A nanobody against a DUF2188 domain-containing protein

The starting design is a nanobody that sits against its target, a DUF2188 domain-containing protein, using all three of its CDR loops and part of its framework.

Target sequence: MGKNQWVSPRNGKWAVHGEGNSRDTKLFDTRAEAEDFARTIAKNQKSERIVQKRNGQIASKDSYGNDPCPPKDTEH

Starting nanobody: QVQLVEYGGGSVQAGGYLRLSCVASGSTSSILQMGWYRQAPGKERELVASIFNGVLTNYADSVKGRFTISRDNAKNTVYLQMNSLKPEDTAVYYCAALARGYYYYRYWGQGTQVTVSS

The predicted pose of the binder on its target:
């Protein structure tokens, strides 16, 4: 199980970074782009994606771990 | 439980500097991000600067290049170095912490007044 992936504001841009890492993985111009990138990583690593608002508060938190029961309303 | 206490507020002339500190105590290992917010009379509280995992920083456009947020790894203390202060920086400054498991900044200090006179 990999590190949770954060989408955070970064001086006018949006960063994807792993929880506990000291450097950003990648910067994006929009939150939507960063969210898509972080979702791919979190899905592959079976971790969570945490998205922040511009003010630093949490906008969303989504889990991509294994689900033993097929979801009817999952975000896949 | 986390308690936050701000220090270092005061009055200064425009162009001056101040250094704020925020000392965290309690269950500090749960803290993922700390930040400084400010609120002027009649205005909404706004983010000034934040620091994630002690190293990844973010600044509001209005303070970029003038303010620096940092963390002392050994002291559970976050600093805000405020240079080239302007009257528009006058506000109550609050320290806030985002802890693992919460969808908002759960912990707030009581605030410290910063007054910048022209």
């Amino acid at each position: 199980m990999g590190k949770n992936q954060w989408v955070s504001p970064r001086n006018g841009k949006w960063a994807v970074h792993g929880e506990g890492n000291s450097r950003d993985t990648k910067l994006f111009d929009t939150r939507a782009e960063a969210e898509d990138f972080a979702r791919t990583i979190a899905k592959n690593q079976k971790s969570e994606r945490i998205v922040q608002k511009r003010n630093g508060q949490i906008a969303s938190k989504d889990s991509y771990g294994n689900d033993p029961c097929p979801p009817k309303d999952t975000e896949h | 439980q986390v308690q936050l206490v701000e220090y270092g507020g005061g009055s200064v002339q425009a162009g001056g500097y101040l250094r704020l500190s925020c000392v965290a105590s309690g269950s500090t290992s749960s803290i993922l991000q700390m930040g400084w917010y400010r609120q002027a009379p009649g205005k909404e509280r706004e983010l000034v600067a934040s620091i994630f995992n002690g190293v990844l920083t973010n600044y509001a456009d209005s303070v970029k290049g003038r303010f620096t947020i940092s963390r002392d790894n050994a002291k559970n203390t976050v600093y805000l170095q405020m240079n080239s202060l302007k009257p528009e920086d006058t506000a109550v400054y609050y320290c806030a912490a985002l802890a693992r498991g919460y969808y908002y900044y759960r912990y707030w200090g009581q605030g410290t007044q910063v007054t910048v006179s022209s």

Residues are numbered sequentially along each chain, not by an antibody scheme. In CDR1, Leu32 rests on target Trp6, and Gln33 hydrogen-bonds to target Gln52. CDR2 covers target Trp6 and His17, follows the target loop from Gly20 to Arg23, and reaches target Pro9 and Asn11. CDR3 forms a salt bridge with target Glu19 and lies against target Gly56, Gln57, Ile58 and Lys61, while framework residues Tyr37 and Leu47 meet target Asn55.

However believable they seem, the structures and binding effects described here are all computed, not measured. Each variant makes one swap in the parent sequence, meaning the best design so far.

1. What happens when L56N puts a polar amide in place of a CDR2 leucine? Prediction: affinity is lower. Binder Leu56 lies against target His17 and Arg23, whereas with asparagine the nanobody cannot be placed reliably. A histidine ring and an arginine's carbon chain both offer surface to a nonpolar neighbour, which asparagine probably covers less well.

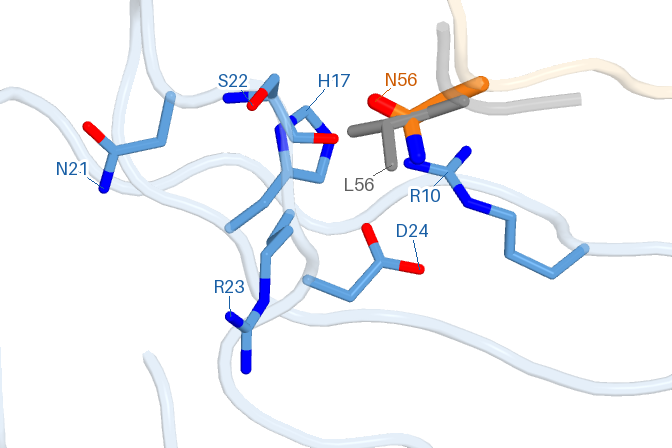
The L56N swap, with the old side chain in gray, the new one in orange, and target residues including His17 and Arg23 in blue. Dashes in these pictures mark polar contacts in a single prediction; the description keeps to bonds found in a majority of the models.

2. How does the same position respond to L56V, which stays nonpolar? Prediction: a loss of affinity. Again no dependable bound arrangement emerges to compare with leucine's contacts on target His17 and Arg23. Valine is shorter and branches nearer the backbone, so reach and shape may matter as well as hydrophobicity.

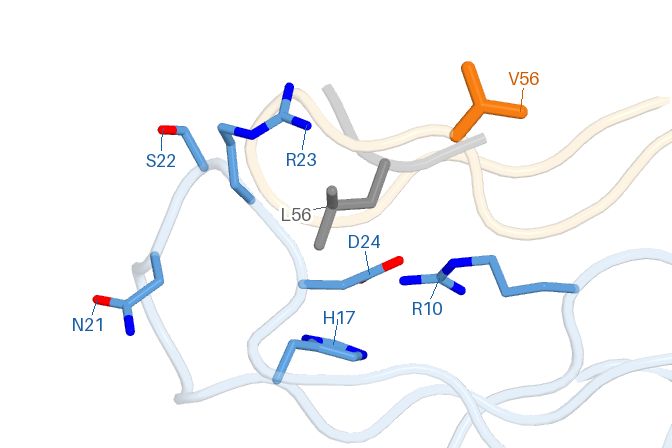
L56V beside target His17, Ser22 and Arg23.

3. What does removing a methyl group next door, with T57S, do? Prediction: affinity is about the same, and the parent sequence stays. Threonine and serine alike only graze target Arg10 and Asn11, so the methyl appears to contribute little.

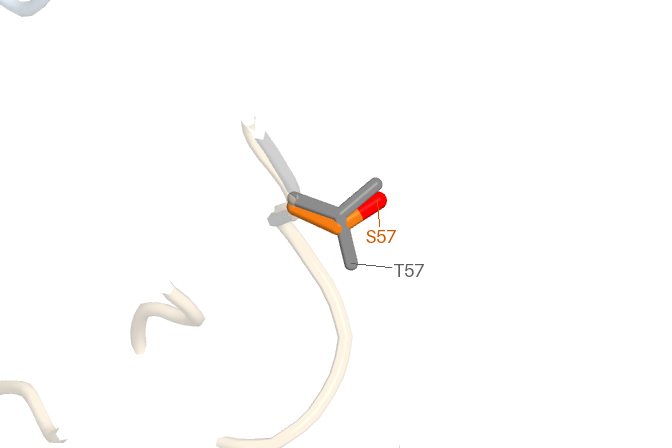
The T57S swap, with no target residue near enough to be drawn.

4. What follows when Q33Y brings an aromatic ring into CDR1? Prediction: essentially no change, so the swap is not kept. Binder Gln33 hydrogen-bonds to target Gln52. Tyrosine does too, while also bonding to target Ser8 and leaning on target Trp6 and Gln52. The added contacts bring no predicted benefit, perhaps because fitting the ring and stripping water from polar groups carry their own costs.

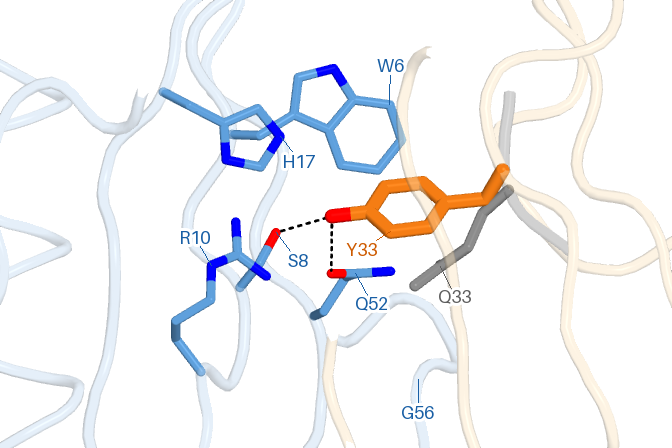
Q33Y among target Trp6, Ser8 and Gln52.

5. What comes of G101R, which gives a CDR3 glycine a long, charged side chain? Prediction: a gain in affinity, and this variant becomes the parent sequence. Neither residue keeps a lasting contact with the target. Elsewhere, binder Tyr103 now touches and hydrogen-bonds to target Glu19, and the backbone of binder Tyr105 bonds to target Gln57. Replacing a flexible glycine may favor a loop shape that presents these neighbours better.

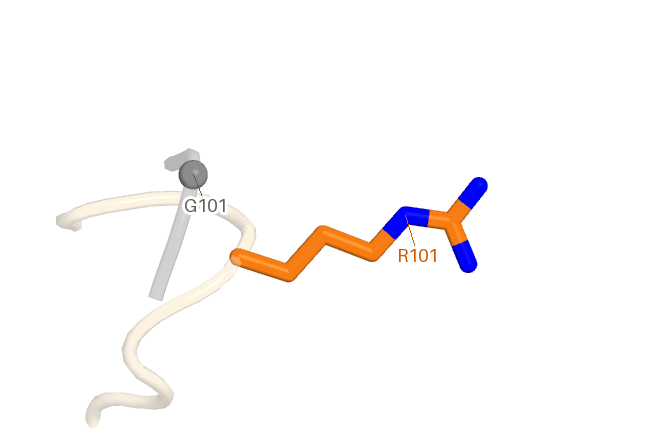
The G101R swap, with no target residue within drawing distance.

6. How does another CDR3 arginine, Y103R, fare? Prediction: affinity is lower than for the new parent sequence. Binder Tyr103 hydrogen-bonds to target Asn4 and Glu19 and nestles against target Trp6, Glu19, Ile50 and Lys61. Arginine makes only a backbone-to-backbone hydrogen bond with target Ile58, and binder Tyr105 loses its bond to target Gln57. Giving up the tyrosine's broad contact is the likely cost.

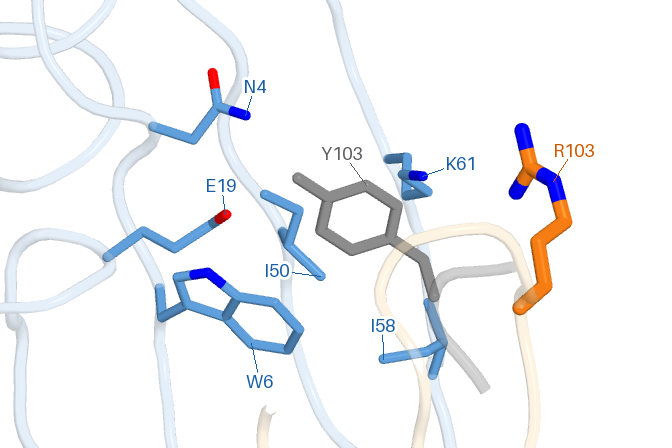
Y103R with target Asn4, Trp6, Glu19, Ile50, Ile58 and Lys61.

7. Back in CDR2, what does the larger side chain of L56Y do? Prediction: a large loss of affinity. In the parent sequence, binder Leu56 fits against target His17, Ser22 and Arg23. The tyrosine variant has no trustworthy placement, so we can only infer that a rigid ring is awkward in this space.

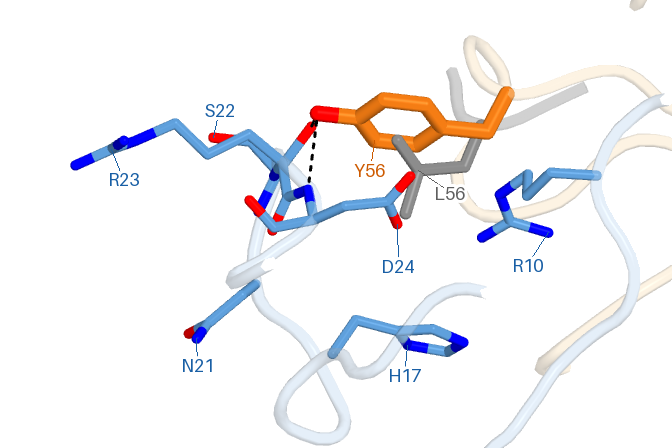
L56Y near target His17, Ser22, Arg23 and Asp24.

8. What if L32E introduces a negative charge into CDR1? Prediction: affinity is far lower. Binder Leu32 rests on target Trp6 and Glu19, and how the glutamate variant would sit is uncertain. The swap plausibly takes nonpolar cover from the tryptophan while setting one acid beside another.

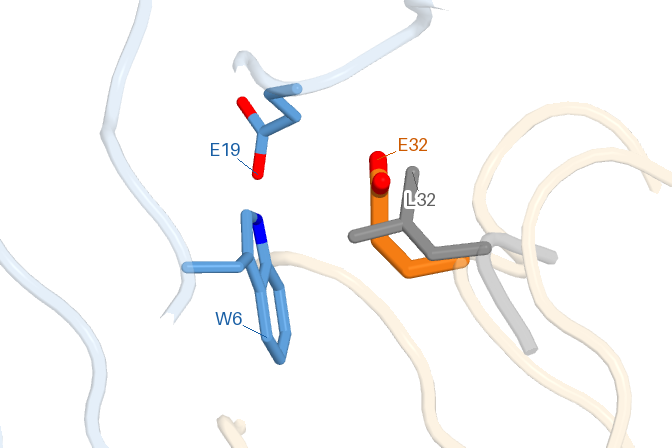
L32E next to target Trp6 and Glu19.

9. What is the effect of Y59F, which takes the hydroxyl off a CDR2 tyrosine? Prediction: affinity holds about level, and the parent sequence is unchanged. Binder residue 59 hydrogen-bonds to target Asn11 through its backbone, which phenylalanine does just as tyrosine did. The hydroxyl seems dispensable.

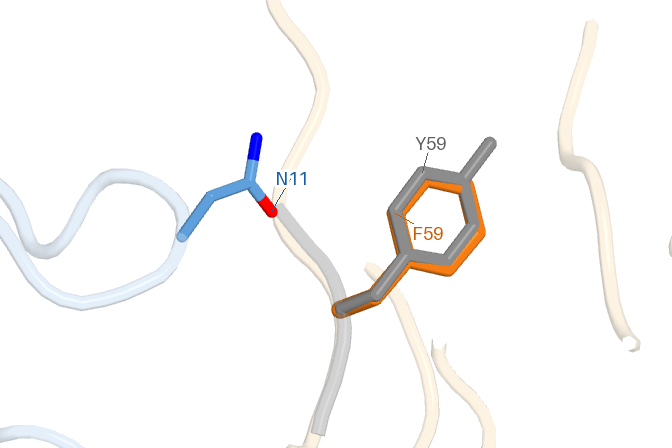
Y59F alongside target Asn11.

10. One residue earlier, how does N58F, from amide to aromatic ring, turn out? Prediction: lower affinity. Binder Asn58 touches target Pro9 and hydrogen-bonds to the backbone of target Asn11. Phenylalanine lies against target Pro9 and Arg10 but cannot make that bond, and binder Tyr105 also loses its hold on target Gln57. The ring apparently does not repay these losses.

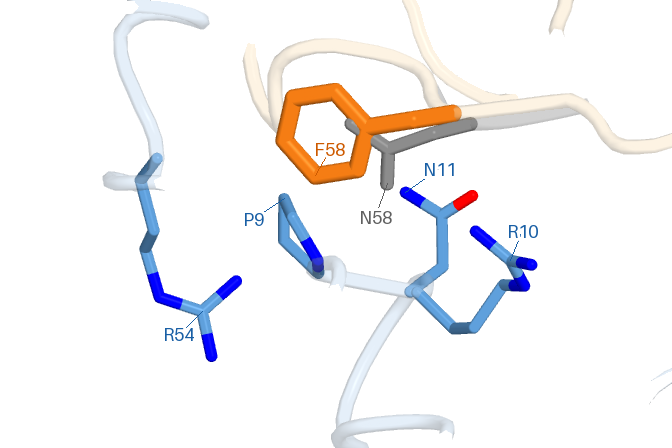
N58F with target Pro9, Arg10, Asn11 and Arg54.

11. What about L56F, a ring without tyrosine's hydroxyl? Prediction: affinity is much lower. Leucine's fit against target His17, Ser22 and Arg23 gives way to a complex that cannot be modelled with confidence. Since both aromatic swaps bring large predicted losses, the ring's bulk or shape is a likelier cause than the hydroxyl.

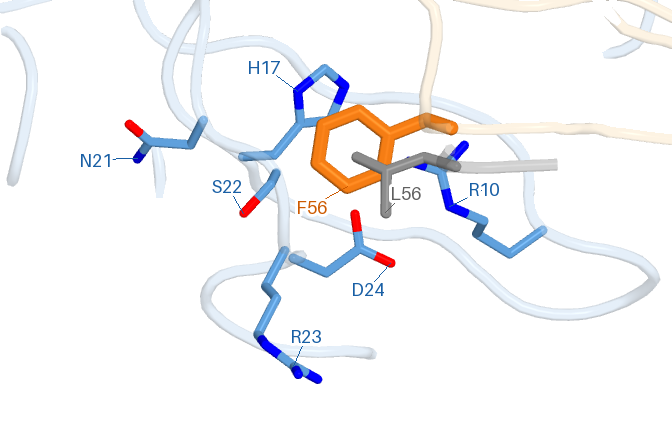
L56F by target His17, Ser22 and Arg23.

12. What happens when Y104E trades a CDR3 tyrosine for an acid? Prediction: affinity is higher, and the swap joins G101R in the parent sequence. Both the old and the new side chain merely brush target Gln57 and Ile58, so the contacts do not explain this predicted gain.

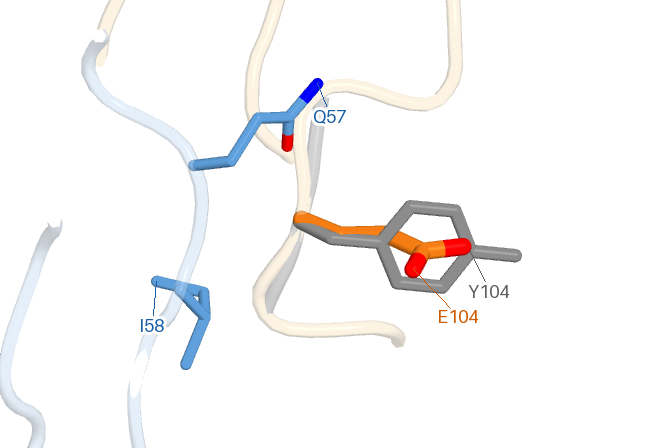
Y104E near target Gln57 and Ile58.

13. With that glutamate in place, what does Y103K do beside it? Prediction: a loss of affinity. Binder Tyr103 hydrogen-bonds to target Asn4 and Glu19 and contacts target Trp6, Ile50 and Lys61. Lysine hardly reaches target Ile58, although binder Leu98 gains contact with that residue. As with arginine, a flexible positive side chain seems a poor substitute for tyrosine's ring and hydroxyl.

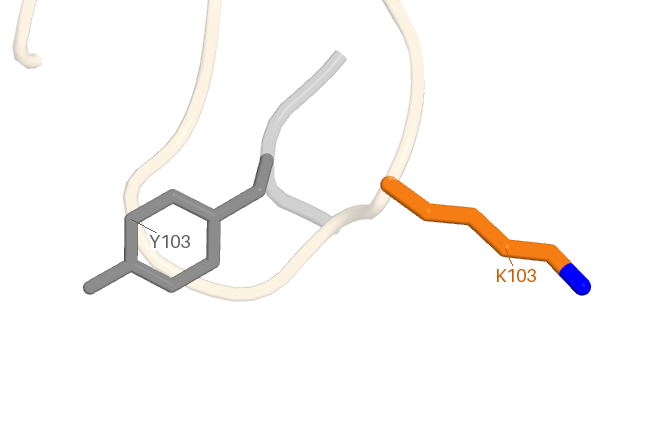
Y103K, with the old binder laid onto the new pose and no target residue close enough to be drawn.

14. How does CDR2 respond to the bigger ring of Y59W? Prediction: affinity is lower. Tryptophan keeps the backbone hydrogen bond to target Asn11 and also presses against that residue, so the contacts offer no clear reason. Its bulk may carry a cost within the nanobody itself.

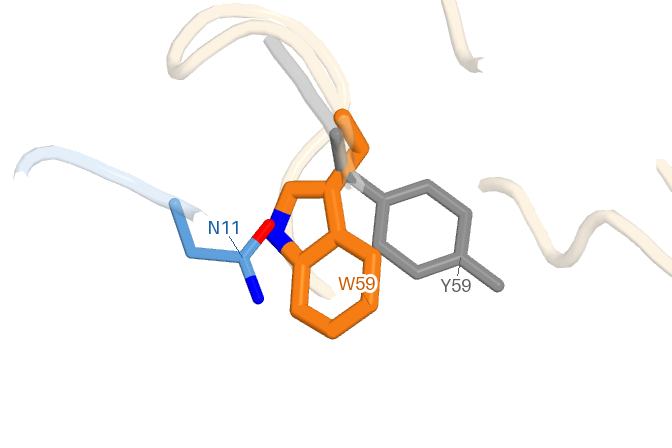
Y59W beside target Asn11.

15. What results from L56R, which places a positive charge by the target's loop? Prediction: a large loss of affinity. Where leucine lay on target His17, Ser22 and Arg23, arginine contacts target Arg10 and Arg23, hydrogen-bonds to the backbone of target Ser22, and forms a salt bridge with target Asp24. However, it leaves His17 and brings its charge close to that of Arg10, while binder Asn53 loses its bond to the backbone of target Asn21. These costs presumably outweigh the new polar contacts.

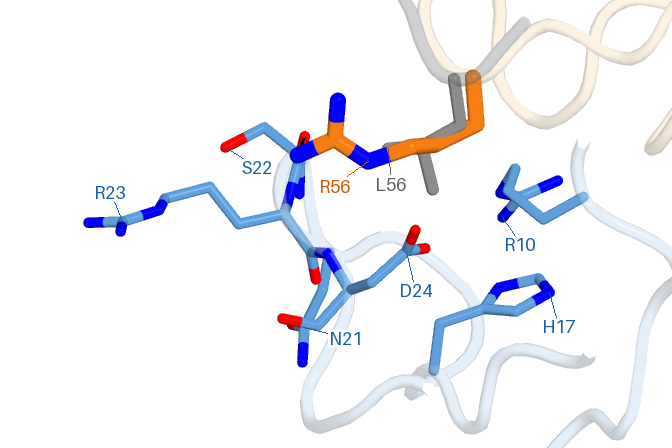
L56R among target Arg10, His17, Ser22, Arg23 and Asp24.

16. And if Y59S removes the ring at binder position 59 altogether? Prediction: no appreciable change, so tyrosine stays. The backbone hydrogen bond to target Asn11 survives with serine. This position seems to work through its main chain, accepting tyrosine, phenylalanine or serine, though tryptophan may be too large.

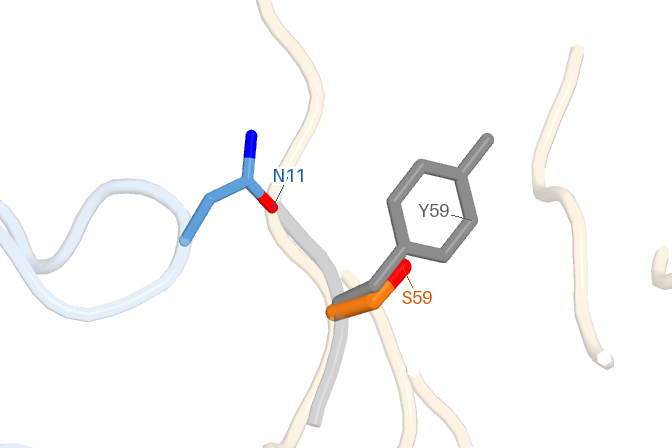
Y59S with target Asn11.

17. What does R106F, from charged to aromatic, do near the end of CDR3? Prediction: a large gain in affinity, making this variant the parent sequence. Binder Arg106 had no persistent contact with the target, whereas phenylalanine settles on target Gly56 and Gln57. Glycine leaves the backbone exposed, which may suit a flat ring. Other contacts shift too: the backbone of binder Thr57 gains a hydrogen bond to target Asn11, while binder Tyr103 leaves target Trp6 and loses its bonds to target Asn4 and Glu19. The predicted gain may therefore reflect a rearrangement as well as the ring's own contact.

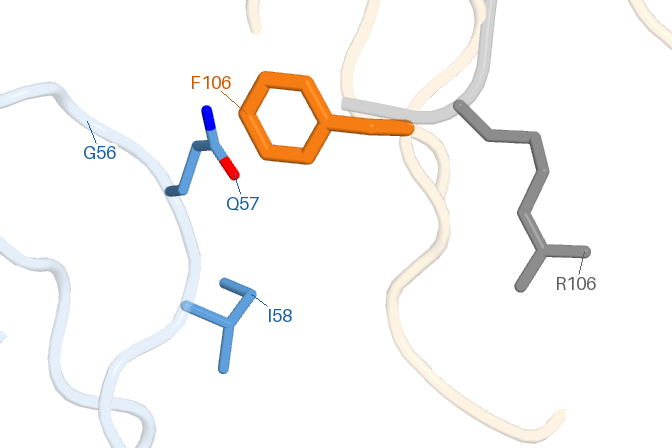
R106F by target Gly56, Gln57 and Ile58.

18. What happens when F52L exchanges a CDR2 ring for a branched nonpolar side chain? Prediction: affinity is far lower. Binder Phe52 lies against target Trp6 and His17, and with leucine no reliable binding arrangement is found. These aromatic target residues probably need a broader, flatter partner than leucine.

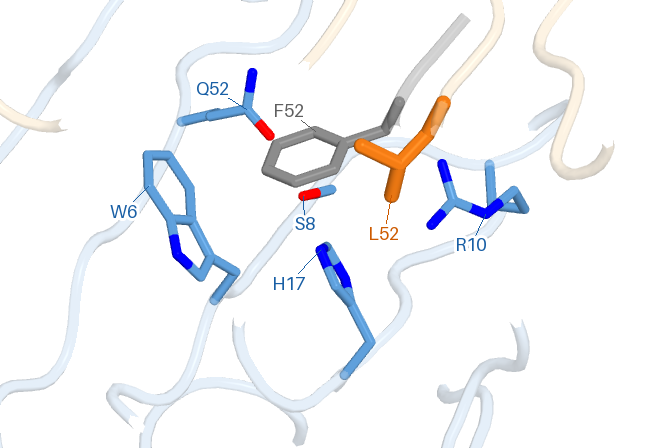
F52L with target residues including Trp6 and His17.

19. How does a neutral polar side chain fare at binder position 106, in F106Q? Prediction: a loss of affinity, so phenylalanine remains. Glutamine only skims target Gly56 and Gln57, and the backbone bond from binder Thr57 to target Asn11 disappears. Binder Tyr103 regains contact with target Trp6 and Lys61 and its bond to target Glu19, but this apparently does not compensate. Together with the arginine comparison, this suggests that the ring itself matters.

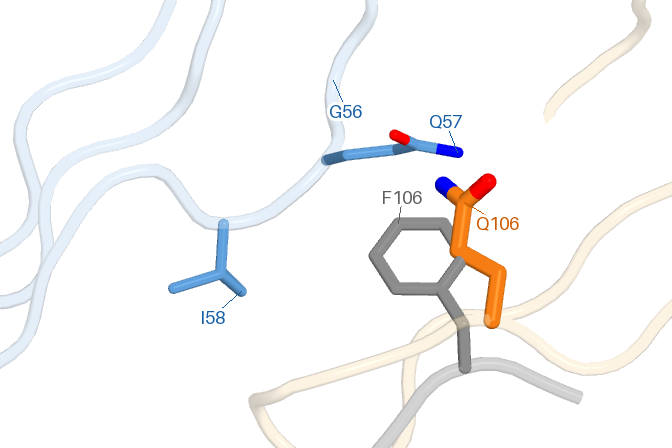
F106Q near target Gly56, Gln57 and Ile58.

The best design overall is variant 17, which carries G101R, Y104E and R106F. Its predicted affinity is far higher than that of the starting design, and its interface is modelled with confidence.

Final nanobody: QVQLVEYGGGSVQAGGYLRLSCVASGSTSSILQMGWYRQAPGKERELVASIFNGVLTNYADSVKGRFTISRDNAKNTVYLQMNSLKPEDTAVYYCAALARRYYEYFYWGQGTQVTVSS

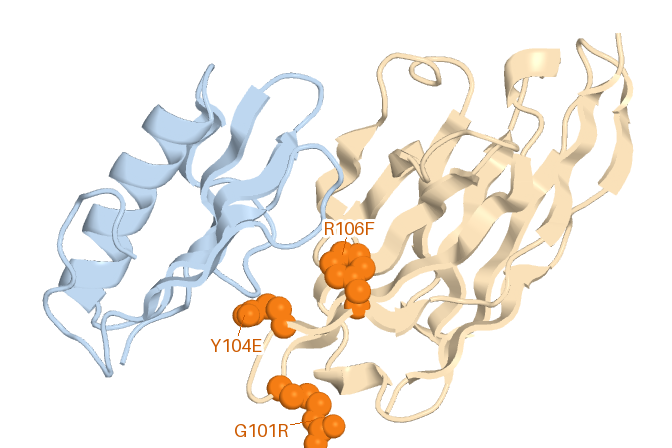
The whole final complex, with the target in pale blue, the binder in pale orange, and the side chains changed by G101R, Y104E and R106F as orange spheres.

In this complex, CDR3 engages differently. Binder Glu104 now lies against target Trp6, Ile50 and Ile58 and forms a salt bridge with target Lys61, while binder Arg100 pairs with target Glu19 and Glu48. Each also has a like charge nearby, target Glu48 for Glu104 and target Lys61 for Arg100. Binder Tyr103 and Tyr105 are no longer among the main contacts.

So what does this target want from a binder? The predictions favor well-fitted nonpolar cover for target Trp6 and His17, supplied by leucine at binder position 32, an aromatic ring at 52 and leucine at 56. Around that core, they favor keeping the hydrogen bonds from binder Asn53 and Asn58 to the target's backbone. In CDR3, they favor phenylalanine at 106 over target Gly56 and Gln57, glutamate at 104, and arginine over glycine at 101, probably for loop shape. Binder positions 33, 57 and 59 allow some latitude. The predictions disfavor an acid at 32, leucine at 52, phenylalanine at 58, tryptophan at 59 and, at least before Phe106 is present, a positive side chain at 103. They also disfavor every replacement tried for binder Leu56, whether smaller, polar, aromatic or charged.